# Fitting a helical minibinder to the acidic surface of LysW

An acidic, loop-rich surface poses an awkward problem for a binder. Its carboxylates are comfortable in water, so a partner must repay the cost of covering them, and there is little nonpolar surface to grip. The target here, the lysine biosynthesis protein LysW, presented such a site. All structures and outcomes below were predicted by a model, and none was verified by experiment.

Target sequence: MQVRYFILSENKFNMLKTECPVCGADVELNDGTVKGELLECGECGTELEVINLDPLSLAEAPKEEEDWGE

Starting binder sequence: SREDLIEIMKKIVVKALKKIFIPLMRRKIKRIVREARQNGNMEGVEEAIERIRKEIKEEFRKMRKKVLAMIDALQ

The site combined strands bearing target E37, L38, E47 and E49, a loop around target V34, and a glutamate-rich tail containing target W68. The 75-residue binder lay against it with two helices. Each new design was made from, and compared with, the best design so far. Replacements always refer to the binder.

## 1. R26K

In the binder's first helix, R26 touched target L38, formed a salt bridge with target E47 and hydrogen-bonded to the backbone of target P62. With lysine there, the design was predicted to bind better, and R26K was kept.

Lysine preserved those interactions and also nestled against target E47, A61 and P62, suggesting that a slimmer cation fitted this spot more closely. Binder K18 gained a hydrogen bond to the backbone of target E66 but lost touch with target W68.

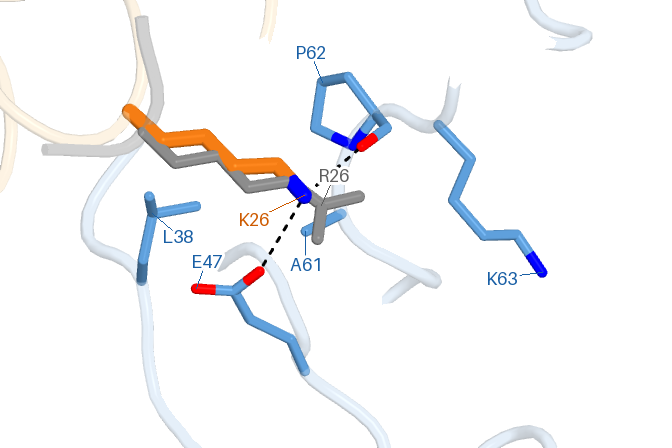
R26K beside target L38, E47, A61 and P62, with the old side chain in gray, the new one in orange and target residues in blue. These views use one predicted model apiece and draw its polar contacts as dashes; a bond that most other predictions lack is treated as absent in the text.

## 2. F21E

Binder F21, in the first helix, rested against target W68. The glutamate version underperformed in silico and was dropped.

E21 found no lasting partner, and binder K18 lost its hydrogen bonds to the tail's backbone, although binder R53 gained one to target G36. A carboxylate was probably both a poor cover for tryptophan and an unwelcome charge beside the acidic tail.

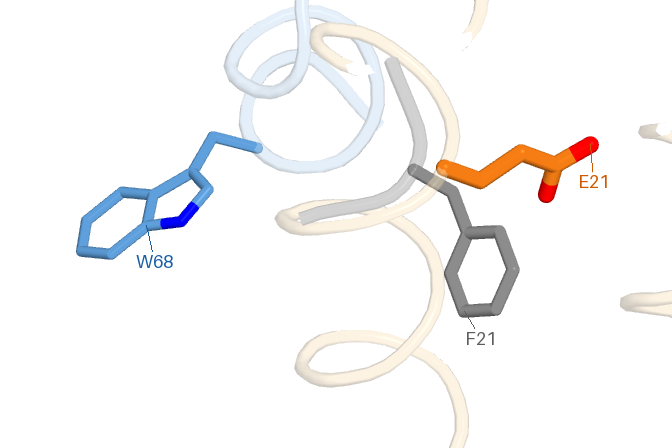
F21E beside target W68.

## 3. I49K

Binder I49, in the second helix, lay against target G36. Lysine made the design far less likely to bind, by the model, and was discarded.

No reliable placement of the binder emerged. Glycine lets a neighbor approach the backbone closely, so lysine may have lacked the room and water that its charge needed.

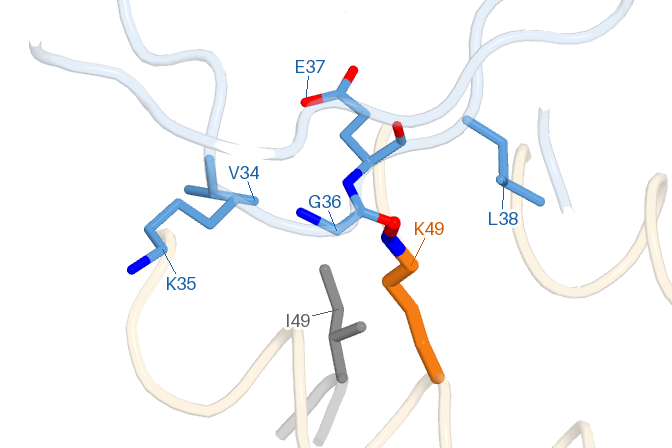
I49K near target G36 and its neighbors from V34 to L38.

## 4. K19R+I20K+E46A

Binder K19 touched target E64, binder I20 had no regular partner, and binder E46 formed a salt bridge with target K35. The combination ranked about the same and was not adopted.

R19 made a salt bridge with target E64, K20 stayed free, and A46 only grazed target V34 and K35. Binder K18 regained target W68. One ion pair may have offset the loss of another, or both may have mattered little.

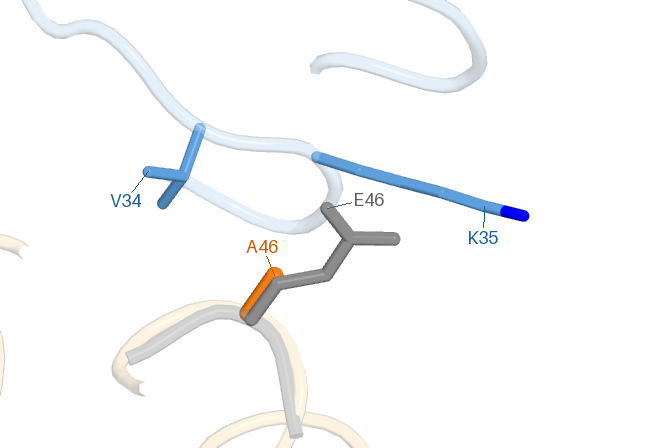
E46A beside target V34 and K35.

## 5. R61H

Binder R61, in the second helix, only brushed target W68 and G69. Histidine outperformed it in silico and was carried forward.

H61 hydrogen-bonded to the backbone of target W68 and leaned on target G69, while binder F60 reached target E70. The compact ring seemed to put a polar group at a distance that suited the tail's backbone.

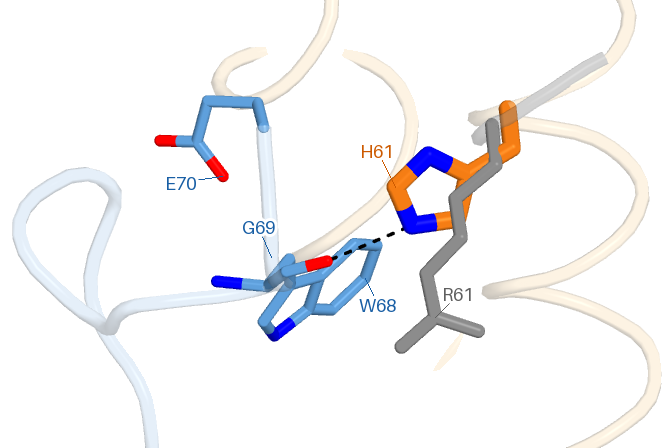
R61H near target W68, G69 and E70.

## 6. K18A

From the first helix, binder K18 hydrogen-bonded to the backbone of target E64 and E66 and formed a salt bridge with target E70. The alanine design was expected to be a weaker binder, so lysine stayed.

A18 scarcely reached target E64, and binder V14 and F60 lost contact with target E70. The lysine's ammonium group had probably gathered several parts of the tail together, which a methyl group could not do.

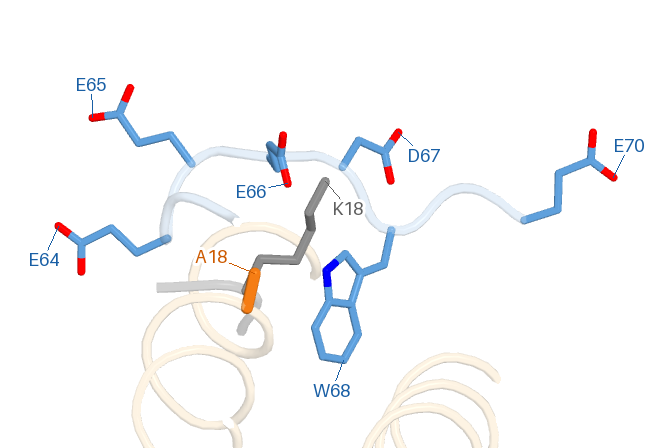
K18A beside the target's tail, including E64, E66, W68 and E70.

## 7. K19Y

The neighboring binder residue, K19, touched only target E64. With tyrosine in its place, the design ranked far worse and was set aside.

The model could not settle on a bound arrangement. A large, rigid ring may have disturbed the tail, but the modest contact that lysine had made did not explain so large a fall.

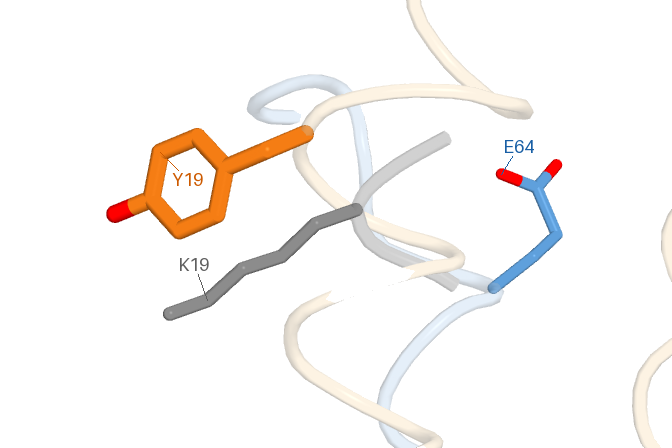
K19Y beside target E64.

## 8. I20K+P23E+E46A

Binder I20 and P23, in the first helix, made no persistent contact with the target, while binder E46 touched target K35. This design was more likely to bind, by the model, and all three replacements were kept.

K20 and E23 remained off the interface, and A46 just skimmed target V34 and K35. Binder K15, K18 and H61 gained contacts with target E64, W68 and E70, respectively, while binder K19 lost its own. Removing a proline may have steadied the helix, an idea consistent with the neutral result of design 4, which shared the other two replacements. However, P23E was never tested alone.

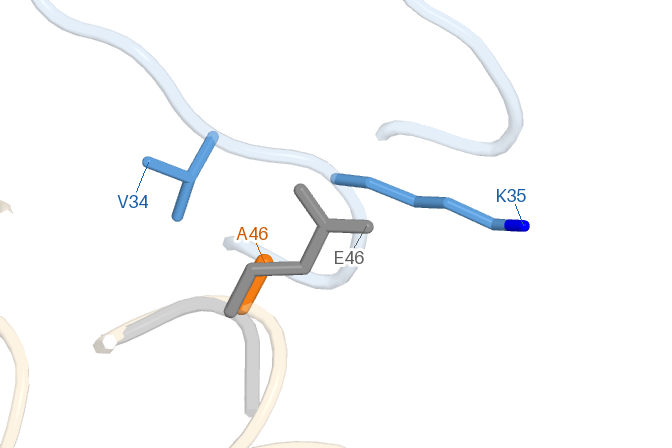
E46A near target V34 and K35.

## 9. E3K

Binder E3, near the start of the first helix, had no stable partner on the target. Reversing its charge left predicted binding essentially unchanged, and glutamate was retained.

K3 found no partner either. Extra positive charge apparently offered little so far from the acidic surface.

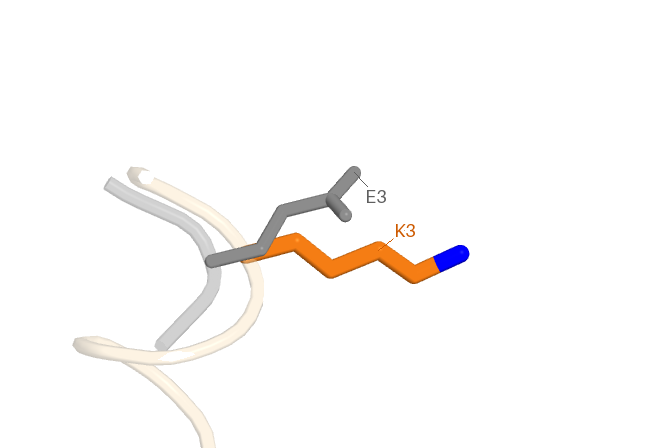
E3K, with no target residue near enough to be drawn.

## 10. K26Q

Binder K26 sat among target L38, E47, A61 and P62, pairing its charge with E47. The glutamine design was predicted to bind far worse and was rejected.

Q26 still touched target L38 and hydrogen-bonded to the backbone of target P62, but the salt bridge and the remaining close contacts disappeared. Since arginine had also made that bridge, positive charge was probably central to this position.

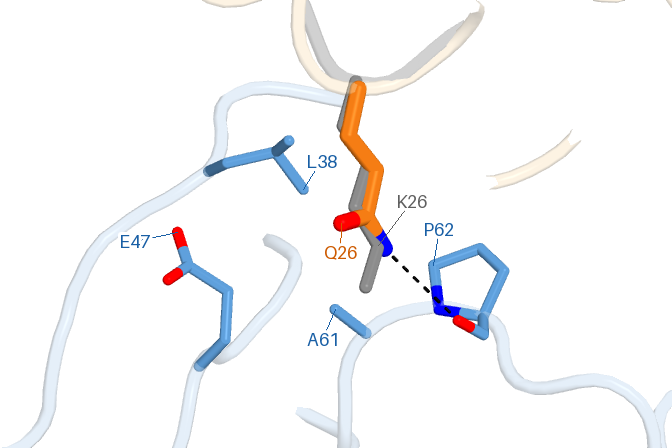
K26Q among target L38, E47, A61 and P62.

## 11. F21I+K30R+R53K

Binder F21 lay against target W68, and binder K30 touched target L38 while pairing with target E47. Binder R53 formed salt bridges with target E49 and E66. The three replacements together ranked better and became part of the best design so far.

I21 and R30 kept their predecessors' partners, whereas K53 paired only with target E49. Binder M25 lost target W68, and binder H61 lost target G69 and E70. These contacts did not explain the gain, and no single replacement could be credited.

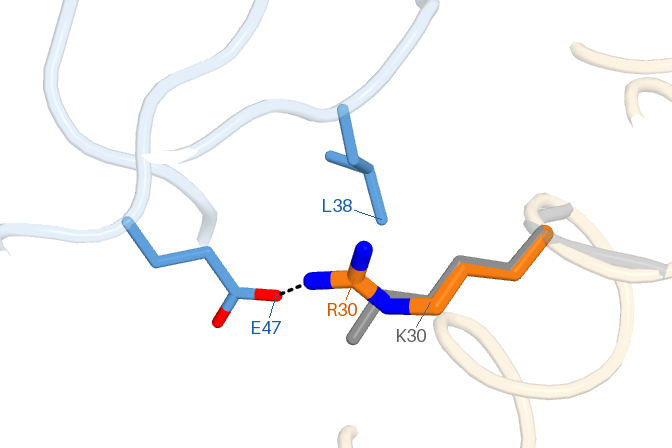
K30R beside target L38 and E47.

## 12. K19R+K26L+R30F

Binder K19 was again touching target E64, while binder K26 and R30 each contacted target L38 and formed a salt bridge with target E47. The new combination underperformed in silico and was not kept.

R19 stayed against target E64, L26 touched target L38 and P62, and F30 hardly reached L38. Both bridges to target E47 vanished, along with the hydrogen bond to target P62. Nonpolar contact likely failed to repay those losses, though the replacements' effects could not be separated.

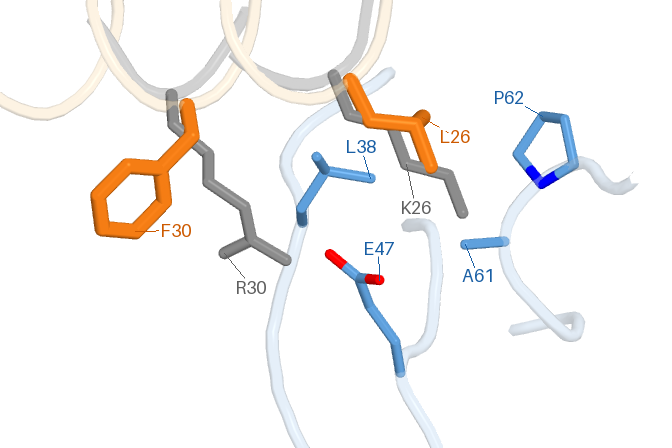
K26L and R30F near target L38, E47, A61 and P62.

## 13. K18Y

Binder K18 held the backbone of target E64 and E66, touched target W68 and paired with target E70. With tyrosine, the design was expected to be a much weaker binder and was discarded.

Y18 lay against target K63, E64, E66 and W68 and hydrogen-bonded to the backbone of K63. Yet the original hydrogen bonds and salt bridge were gone, and binder I22 lost target K63 and E64. Broad contact by a ring seemed a poor substitute for a well-placed charge.

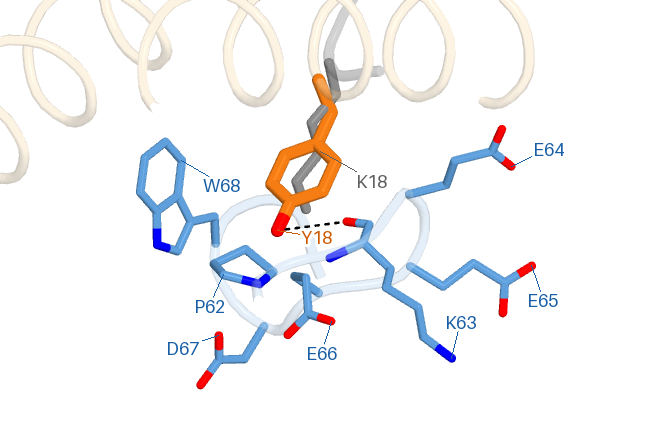
K18Y beside target K63, E64, E66 and W68.

## 14. I21M+M25F+R64K

Binder I21, M25 and R64 touched target W68, P62 and E70, respectively. Replacing all three gave a design that ranked far worse, and none was carried forward.

Each new side chain kept the same partner. Elsewhere, binder H61 regained target G69 and binder R37 lost target N30. These small shifts did not account for the size of the drop, and the responsible replacement remained unknown.

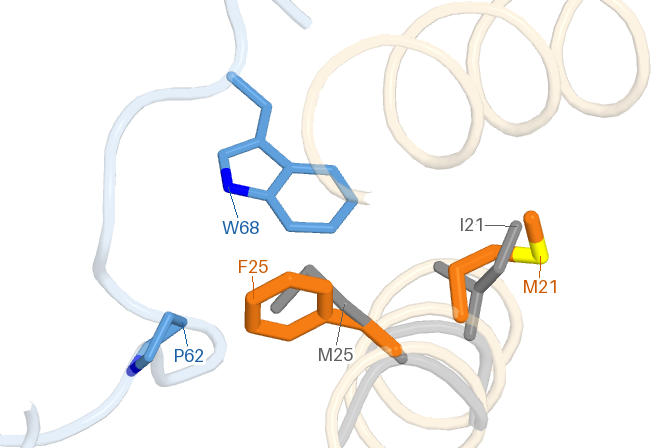
M25F and I21M beside target P62 and W68.

## 15. I29M+R37S+M42N

Binder I29 rested on target L38, and binder R37 touched target N30 and formed a salt bridge with target E37. M42, in the binder's connecting loop, lay against target V34. The altered design was far less likely to bind, by the model, and was dropped.

It had no dependable position on the target. Serine could not form the salt bridge, and asparagine offered valine little nonpolar surface, so this end of the interface may have loosened. I29M could also have contributed.

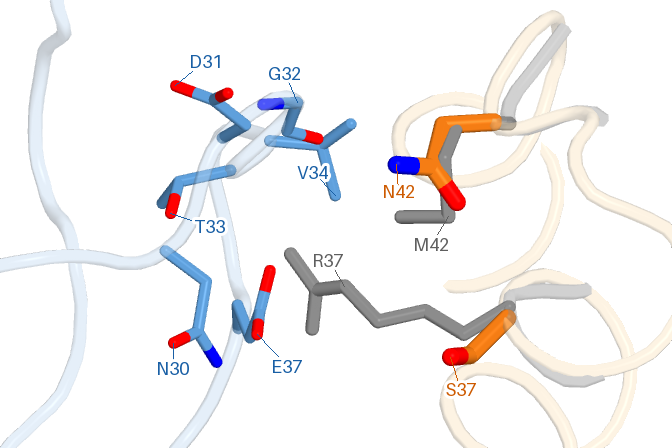
R37S and M42N, overlaid on the earlier design's pose, near target N30, V34 and E37.

## 16. K19R

Binder K19 leaned on target E64. Arginine, now tried alone, was predicted to bind about as well, and lysine remained.

R19 made the same contact, without the salt bridge seen in design 4. The two flexible cations appeared interchangeable here.

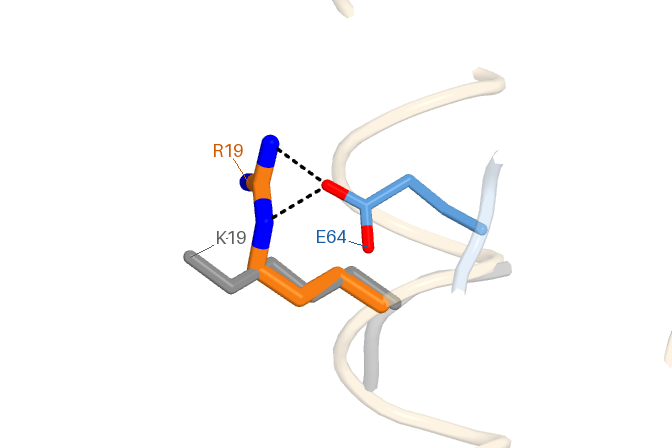
K19R beside target E64.

## 17. K19H

Binder K19, still against target E64, was replaced with histidine. The design performed about equally in silico and was not adopted.

H19 touched and hydrogen-bonded to target E64, while binder K26 lost some contact with target P62. Because histidine is mostly neutral, this position probably did not require a charge, and it accepted a smaller ring than tyrosine's.

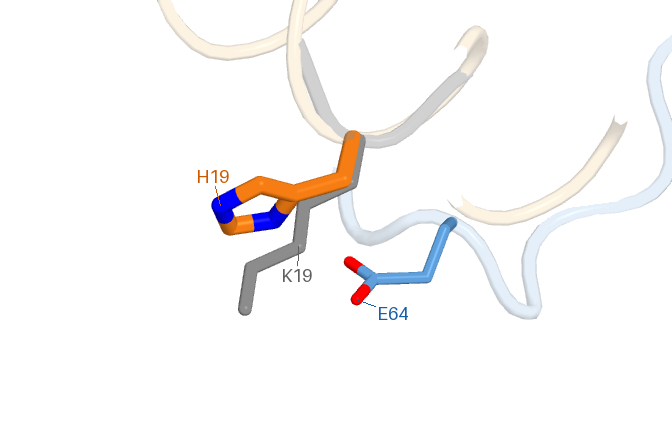
K19H beside target E64.

## 18. K18W

Binder K18 linked the backbone of target E64 and E66 with the side chains of target W68 and E70. The tryptophan design was predicted to bind far worse and was rejected.

The model produced no trustworthy complex. Alanine, tyrosine and tryptophan all removed the charge, and the larger penalties for the rings suggested that bulk added a further cost.

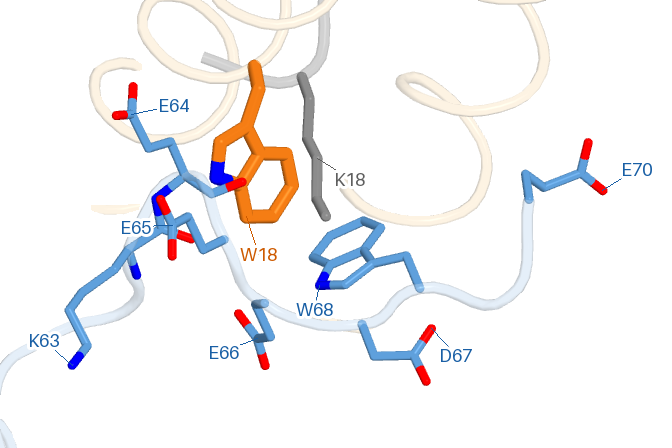
K18W beside target E64, E66, W68 and E70.

## The best design and what the target favored

Design 11 was the best overall, carrying I20K+F21I+P23E+R26K+K30R+E46A+R53K+R61H. It ranked far better than the starting binder, and its interface was predicted with confidence.

Final binder sequence: SREDLIEIMKKIVVKALKKKIIELMKRKIRRIVREARQNGNMEGVAEAIERIKKEIKEEFHKMRKKVLAMIDALQ

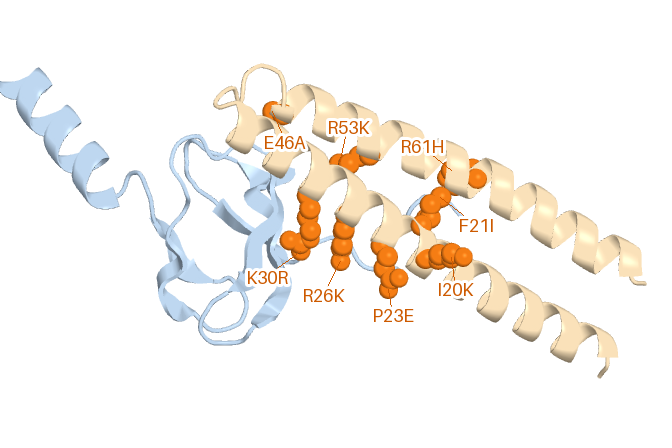
The final complex, with the target in pale blue, the binder in pale orange and side chains that differ from the start as orange spheres.

The predictions favored positive charge at specific places. Lysine at binder position 18 tied the tail's backbone to target E70, while lysine at binder position 26, accompanied by a cation at 30, met target E47 beside L38. Binder R37 and K53 supplied further salt bridges, though neither position was tested alone. Histidine at binder position 61 suited the backbone of target W68.

Nonpolar side chains carried much of the rest. Binder I21, I22, I56 and F60 surrounded target W68, and binder I29, M42, V45 and I49 covered the stretch from target V34 to L38. Binder position 19 tolerated lysine, arginine or histidine, and a first helix free of proline may have helped.

The predictions argued against removing the charge at binder positions 18 or 26, placing large aromatic rings at 18 or 19, and putting glutamate at 21 or lysine at 49. On this acidic target, they favored cations that could reach a carboxylate or backbone carbonyl while leaving the nonpolar contacts intact.